Designing a nanobody against a DUF669 domain-containing protein from Eubacteriales

Target sequence: MDNMKEMRNKVQDGKYDLTLEVAESAYFNTYDDVDTKSGEDLVRNYLRSNSDDACFNDIKINYNKNRHTVRVTAELNYSGNEHKDYSNRGRLM

Starting nanobody (VHH) sequence: EVQLVESGGGLVQAGGSLRLSCVASGIKSRLKSVAWYRQPPGNERDWVATIGKRNIYYADSVKGRFTVSRDNAKNTLYLQMNSLEPEDTATYYCWDIRQQIWGQGTLVTVSS

Predicted structure:
Amino acid sequence: MDNMKEMRNKVQDGKYDLTLEVAESAYFNTYDDVDTKSGEDLVRNYLRSNSDDACFNDIKINYNKNRHTVRVTAELNYSGNEHKDYSNRGRLM
Amino acid sequence: EVQLVESGGGLVQAGGSLRLSCVASGIKSRLKSVAWYRQPPGNERDWVATIGKRNIYYADSVKGRFTVSRDNAKNTLYLQMNSLEPEDTATYYCWDIRQQIWGQGTLVTVSS
């Protein structure tokens, strides 16, 4: 069960701030700890499931224990996305 | 069915120490992602500490005074509380993050 909220805010042309908020139970069914690698994987899977071709960076992850939620933020970048971010970059995957 | 049972609460003087235990019982599930919360009289339940697989996190109000540990052989989570203050008076609860299960709580009273 995936209780996830998403928000995107445009920063400038081709750049957005992504926020994903997930219930702690859903997060910990997949991941063991709150760390950048897990946050990166969460964003990657989110983008893939939405057929979204953005590159992402600046992963930040925060666990709010009293709200029982995990929040991941990332910067999405569509500029220069002529296949080097999807097929040959591997570095984000 | 998993049940969490806290123990070790009681009355202690300010500056004293207590060690709480949280034992999972009723089935053979292992404690994995588990936390301590506390509820002061008349207030909301508030986060104290979390122990994950590799990392341990503490609320700012307890850093340096409280220590969480785990004994996997006994399937038990501990909370060592040192330098206790009257503001630490609360019912302390164990929380299984994955199962979303609370223990019944153990009362800690810190007197002046």

The site spans the target's helical residues Glu24, Ser25, Phe28 and Asn29, loop residues Asp32, Asp33, Lys65 and Asn66, and strand residues Tyr63 and His68. At the start, the binder's CDR3 lies against the helical part, CDR2 meets the two aspartates, and the framework contacts Lys65, Asn66 and His68. Numbering runs sequentially along each chain, not by an antibody scheme.

Every structure and binding effect here is computed, not measured. Each trial changes the binder and is compared with the working design, the best one so far.

1. Q: Can K53N, Y57H and I97E be regarded as beneficial for engaging the target? Lys53 forms a salt bridge with target Asp32, Tyr57 grazes target Val34, and Ile97 packs against target Glu24 and Phe28.

A: No, they are predicted to be highly detrimental, and the starting design stays. The variant cannot be placed reliably. Removing a salt bridge and putting an acid beside target Glu24 are both plausible causes.

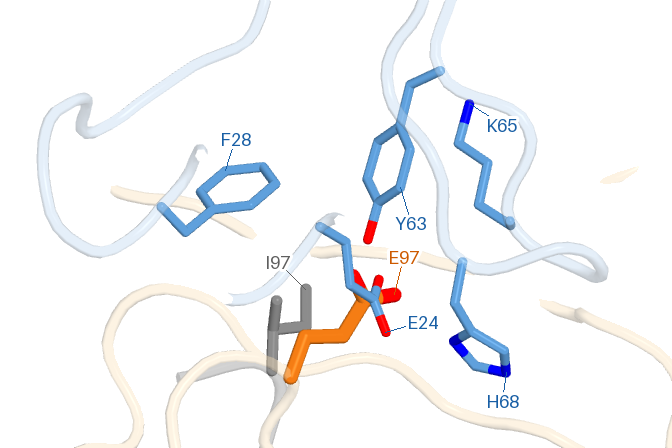
I97E near target Glu24 and Phe28, overlaid on the earlier pose, with the old side chain gray, the new one orange and target residues blue. Throughout, dashed lines are the polar contacts of just the one model drawn; some don't hold up in repeat predictions, and the text doesn't count them.

2. Q: Would N55S and Y57D make the binder better? In CDR2, Asn55 and Tyr57 only brush target Asp33 and Val34, respectively.

A: Probably not; it looks worse, and the pair is dropped. No dependable pose emerges, and such light original contacts do not explain the loss.

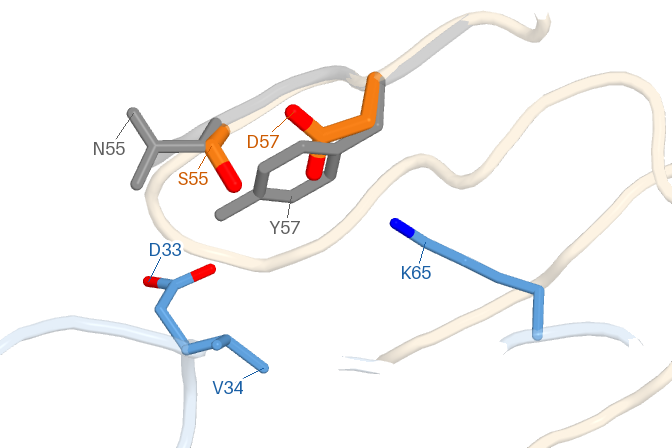
Y57D and N55S, overlaid on the earlier pose, with target Asp33, Val34 and Lys65.

3. Q: Does the V34M, N55T variant bind less or more avidly than the working design? The binder's Val34, in CDR1, has no stable target contact, while Asn55 skims target Asp33.

A: More avidly, by prediction, and both changes are kept. Thr55 now packs against target Asp33, perhaps because its branched side chain fits more snugly. Met34 makes no lasting contact, though it could help indirectly by supporting the loops.

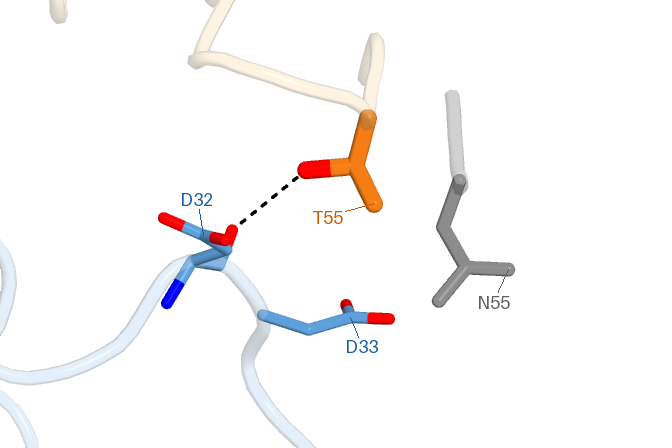
N55T beside target Asp32 and Asp33.

4. Q: Can S33D and T55D be counted as beneficial? The binder's Ser33, in CDR1, rests on target Phe28, and Thr55 on target Asp33.

A: No, the computed effect is strongly detrimental, and neither is kept. The pose becomes uncertain. Both changes bring negative charge toward an acidic region, so repulsion is a reasonable inference.

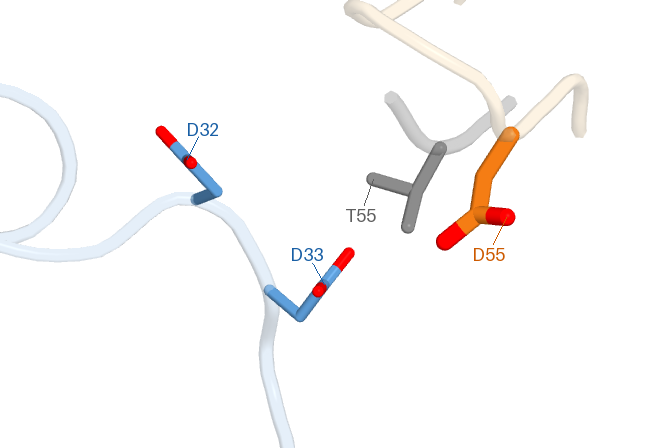
T55D with target Asp32 and Asp33.

5. Q: Would S33P, T50G and I97L improve the binder? Ser33 and Ile97 both touch target Phe28, Ile97 also meets target Glu24, and Thr50 in CDR2 grazes target Tyr63 and Lys65.

A: Probably not; it looks far worse and is set aside. There is no trustworthy pose. Proline restricts the backbone, glycine loosens it, and leucine branches differently from isoleucine, so any of them might disturb the fit.

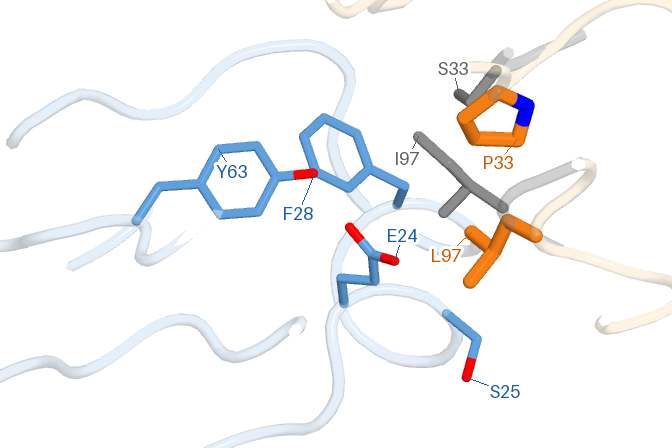
I97L and S33P, overlaid on the earlier pose, near target Glu24, Phe28 and Tyr63.

6. Q: Do W95H and Q100R, both in CDR3, give less or more avid binding? Trp95 hydrogen-bonds to target Glu24 and His68 and packs on the latter, while Gln100 lies against target Ser25.

A: Much less avid, in the prediction, so the working design stands. No convincing pose is found. Histidine may be too small to replace tryptophan's broad ring, although that change is not tested alone.

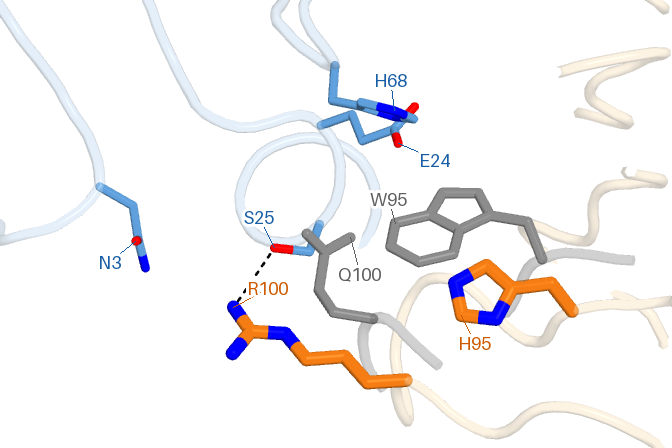
Q100R and W95H with target Glu24, Ser25 and His68.

7. Q: Can S29G and Y57D be regarded as helpful? Ser29 in CDR1 has no regular target contact, and Tyr57 now hydrogen-bonds to the backbone of target Val34.

A: No, they are predicted to be very harmful together and are discarded. The binder's position is unresolved. Tyrosine's bond is necessarily lost and glycine may loosen CDR1, but neither is established as the cause.

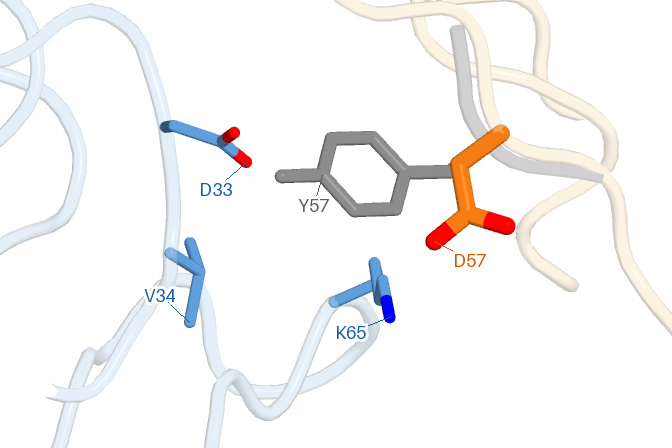
Y57D, overlaid on the earlier pose, near target Asp33, Val34 and Lys65.

8. Q: Would T55D and I97H make a better binder? Thr55 packs on target Asp33, and Ile97 on target Glu24 and Phe28.

A: Probably not; it looks much worse and is not adopted. Again the pose is unreliable. This second setback with Asp55 fits repulsion from target Asp33, though histidine's polar ring may also sit poorly in isoleucine's place.

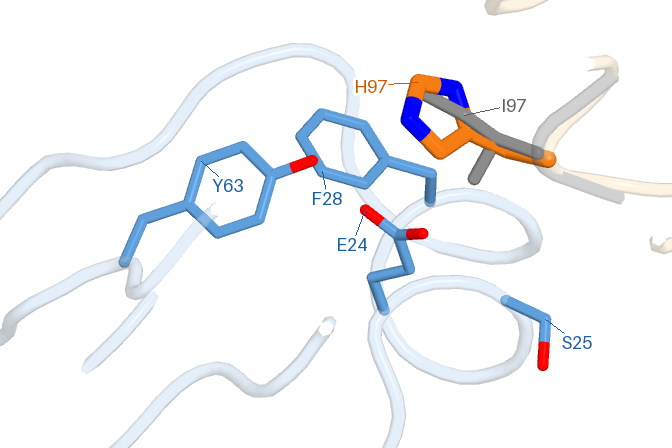
I97H, overlaid on the earlier pose, with target Glu24 and Phe28.

9. Q: Is the T50I, I97Y, R98S variant a less or more avid binder? Thr50 lightly touches target Tyr63 and Lys65, Ile97 packs on target Glu24 and Phe28, and Arg98 here just brushes target Ser25 and Asn29.

A: Far less avid, as modelled, and nothing carries forward. Without a credible pose, the explanation is tentative: tyrosine may crowd position 97, and losing arginine may weaken attraction to this acidic surface.

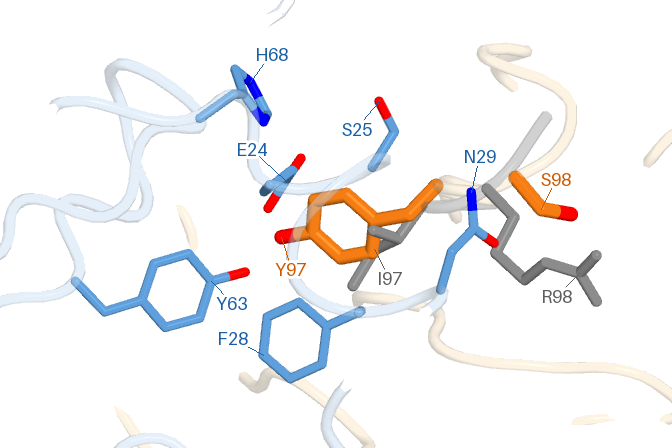
I97Y and R98S, overlaid on the earlier pose, near target Glu24, Ser25, Phe28 and Asn29.

10. Q: Can S33T and T55S be considered beneficial? Ser33 sits against target Phe28, and Thr55 against target Asp33.

A: No, they are predicted to be inconsequential, so the working design is unchanged. Thr33 keeps the Phe28 contact, and Ser55 hydrogen-bonds to target Asp33 through both backbone and side chain. Small hydroxyl-bearing residues seem acceptable at both positions.

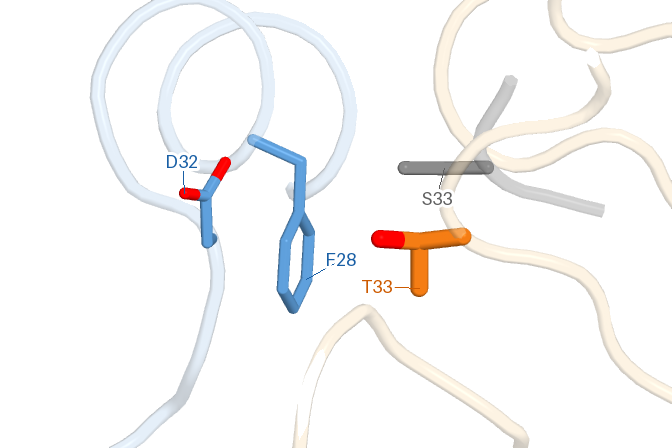
S33T beside target Phe28 and Asp32.

11. Q: Would Y57D and Q100R make the binder better? Tyr57 bonds to the backbone of target Val34, and Gln100 packs on target Ser25.

A: Probably, yes; it looks far better and becomes the working design. Asp57 forms a salt bridge with target Lys65, Arg100 keeps the Ser25 contact, and Thr55 gains a hydrogen bond to target Asp33. Charge matching is a likely reason, with arginine also lying near target Glu24. Both changes appeared in poorer variants earlier, so their value apparently depends on what accompanies them.

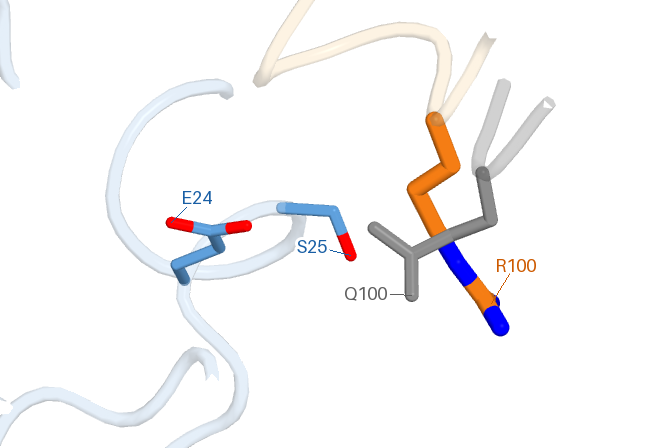
Q100R with target Glu24 and Ser25.

12. Q: With S33A, K53R and Q99R, is binding less or more avid? Ser33 packs on target Phe28 and now bonds to the backbone of target Asp32. Lys53 packs and pairs with that aspartate and bonds through its backbone to target Asp33. Gln99 in CDR3 has no steady contact.

A: More avid, by prediction, and all three are kept. Ala33 gives up the hydrogen bond but still touches Phe28. Arg53 retains lysine's contacts and adds a backbone-to-backbone bond with target Asp32. Arg99 makes no stable contact, but its charge may attract the target from a distance. The credit cannot be divided.

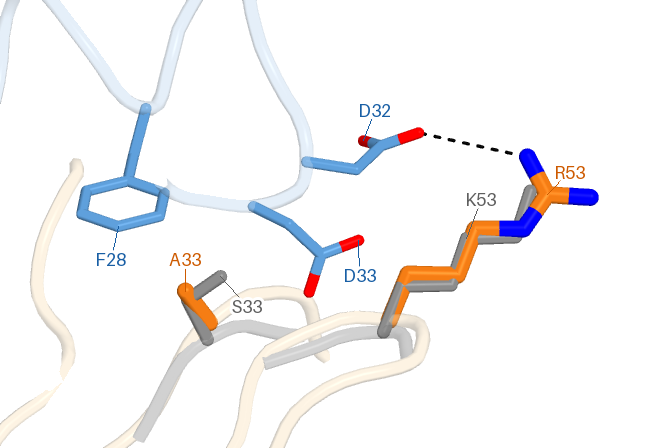
K53R and S33A near target Phe28, Asp32 and Asp33.

13. Q: Can R53E, R54K and D57V be regarded as beneficial? Arg53 and Asp57 form salt bridges with target Asp32 and Lys65, respectively, and the backbone of Arg54 bonds to target Asp33.

A: No, they are expected to be severely detrimental and are rejected. Lys54 preserves its backbone bond, but both salt bridges vanish. Glu53 still packs on target Asp32, now acid against acid, and loses the backbone-to-backbone bond. Val57 has no steady partner, and Thr55 stops packing on target Asp33. Lost charge pairing is the likeliest explanation.

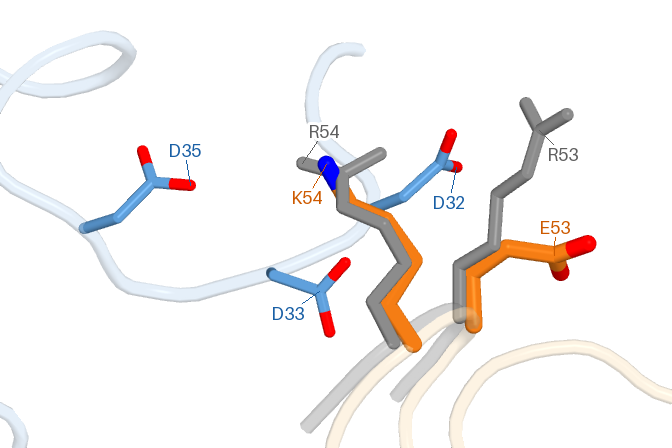
R53E and R54K with target Asp32, Asp33 and Asp35.

14. Q: Would D57I and R98K improve the design? Asp57 pairs with target Lys65, and Arg98 now packs on target Phe28.

A: Probably not; it looks far worse, and the working design holds. Ile57 packs on target Tyr63, while Lys98 shifts to target Asn29. Hydrophobic contact seems a poor substitute for the salt bridge, as the previous trial also suggests, though leaving Phe28 may contribute.

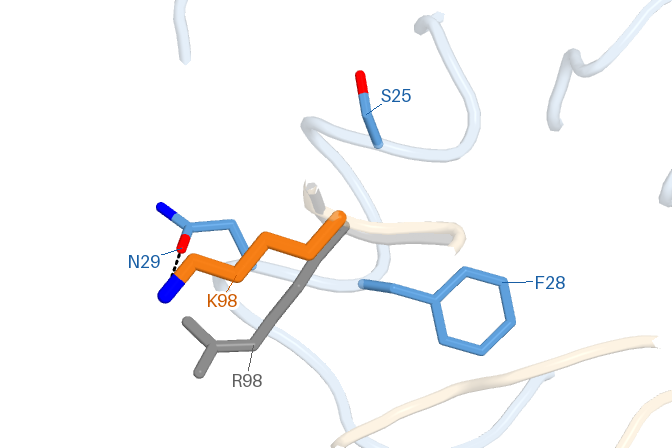
R98K near target Ser25, Phe28 and Asn29.

15. Q: Does the A33D, T50I variant bind less or more avidly? Ala33 touches target Phe28, and Thr50 only grazes target Tyr63 and Lys65.

A: Much less avidly, in the model, so it is dropped. The binder's new aspartate still meets Phe28, and Ile50 packs on Tyr63. Trp95 and Arg98 gain hydrogen bonds to target His68 and the Phe28 backbone, but Arg53 and Arg54 lose their backbone bonds to the target's Asp32–Asp33 loop. The added acid may repel that loop, or the bulkier Ile50 may displace CDR2.

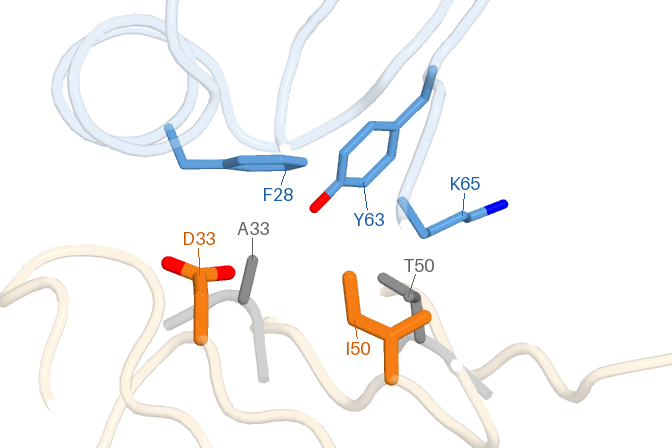
A33D and T50I with target Phe28, Tyr63 and Lys65.

16. Q: Can K28T, G52L and R53K be counted as helpful? The binder's Lys28 in CDR1 has no stable contact, Gly52 skims target Asp32 and Asp33, and Arg53 holds that pair by a salt bridge and backbone bonds.

A: No, their predicted effect is negligible, and they are not kept. Thr28 also lacks a steady contact. Leu52 packs on target Phe28 and Asp33, and Lys53 keeps the salt bridge but loses the backbone bonds. Arg54 replaces Thr55 in packing on target Asp33. Gains and losses may cancel.

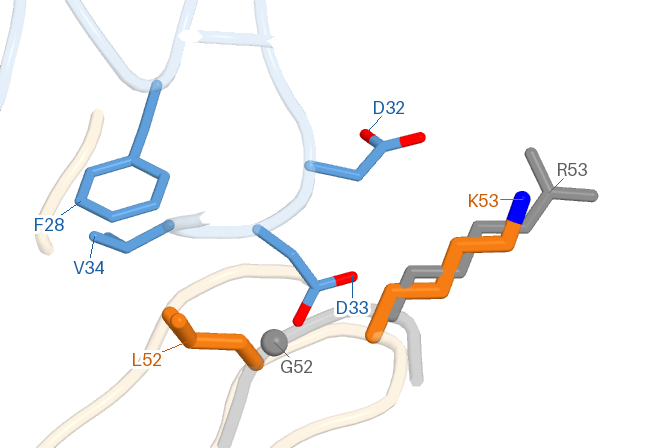
R53K and G52L near target Phe28, Asp32 and Asp33.

17. Q: Would R54N and I97T make the binder better? Arg54 bonds to target Asp33 through its backbone, and Ile97 packs on target Glu24 and Phe28.

A: Probably not; it looks unchanged, so the working design remains. Both new residues keep those contacts, probably because a backbone bond needs no particular side chain and threonine branches like isoleucine. The binder's Arg30 and Lys32 gain salt bridges to target Asp32, and Lys32 bonds to the target's Phe28 backbone, while Arg53 loses its backbone-to-backbone bond.

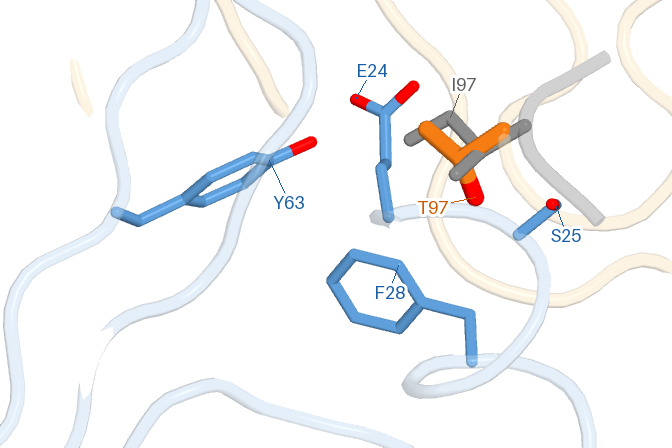
I97T with target Glu24 and Phe28.

18. Q: Do G52L and I97V give less or more avid binding? Gly52 barely reaches target Asp32 and Asp33, while Ile97 lies against target Glu24 and Phe28.

A: About equally avid, by prediction, and neither is adopted. Val97 preserves isoleucine's contacts, Leu52 reaches target Phe28, and Arg54 packs on target Asp33. However, Arg53 and Thr55 lose backbone bonds to the acidic loop, which may offset the extra packing.

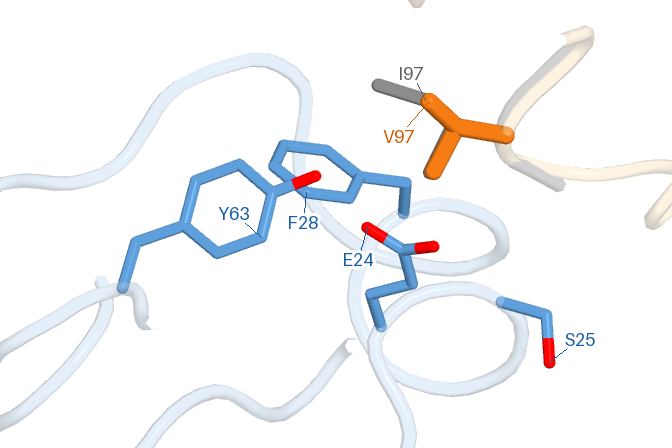
I97V beside target Glu24 and Phe28.

The best design overall comes from trial 12 and carries S33A, V34M, K53R, N55T, Y57D, Q99R and Q100R. It has a confidently modelled interface and is predicted to bind far better than the start.

Final sequence: EVQLVESGGGLVQAGGSLRLSCVASGIKSRLKAMAWYRQPPGNERDWVATIGRRTIDYADSVKGRFTVSRDNAKNTLYLQMNSLEPEDTATYYCWDIRRRIWGQGTLVTVSS

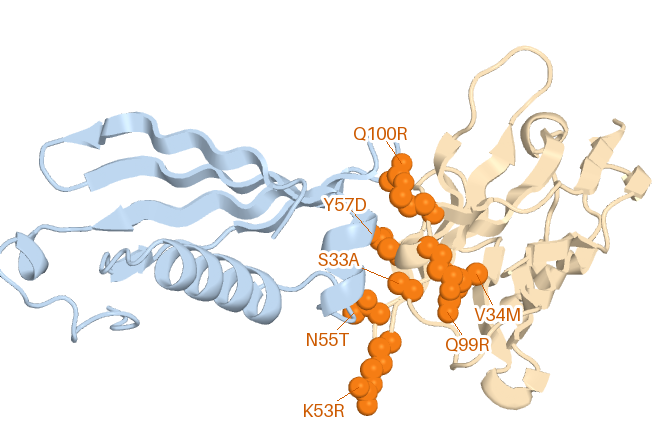
The final complex, with the target pale blue, the binder pale orange and side chains that differ from the start as orange spheres.

What does this target want from a binder? The predictions favor charges matched to each part of the site: arginine or lysine at binder position 53 for target Asp32, and aspartate at 57 for target Lys65, here accompanied by Arg100 against target Ser25. Threonine or serine at 55 suits target Asp33. Position 54 bonds through its backbone and appears less demanding.

Around target Phe28, they favor a small uncharged residue at 33 (alanine, serine or threonine), a compact beta-branched one at 97 (isoleucine, valine or threonine), and Arg98. Trp95 bridges target Glu24 and His68. Framework residues Tyr37, Asp46, Trp47 and Trp102 complete the interface at target Lys65, Asn66 and His68, though alternatives are untested.

The predictions disfavor acids at 33, 53, 55 and 97, proline at 33, rings or leucine at 97, and aliphatic residues in place of Asp57. Variants replacing Thr50 or Trp95 also fare poorly. Because every trial combines changes, these preferences are inferences. Extra packing brings no predicted gain here when it comes with the loss of a salt bridge or of backbone bonds to the target's acidic loop.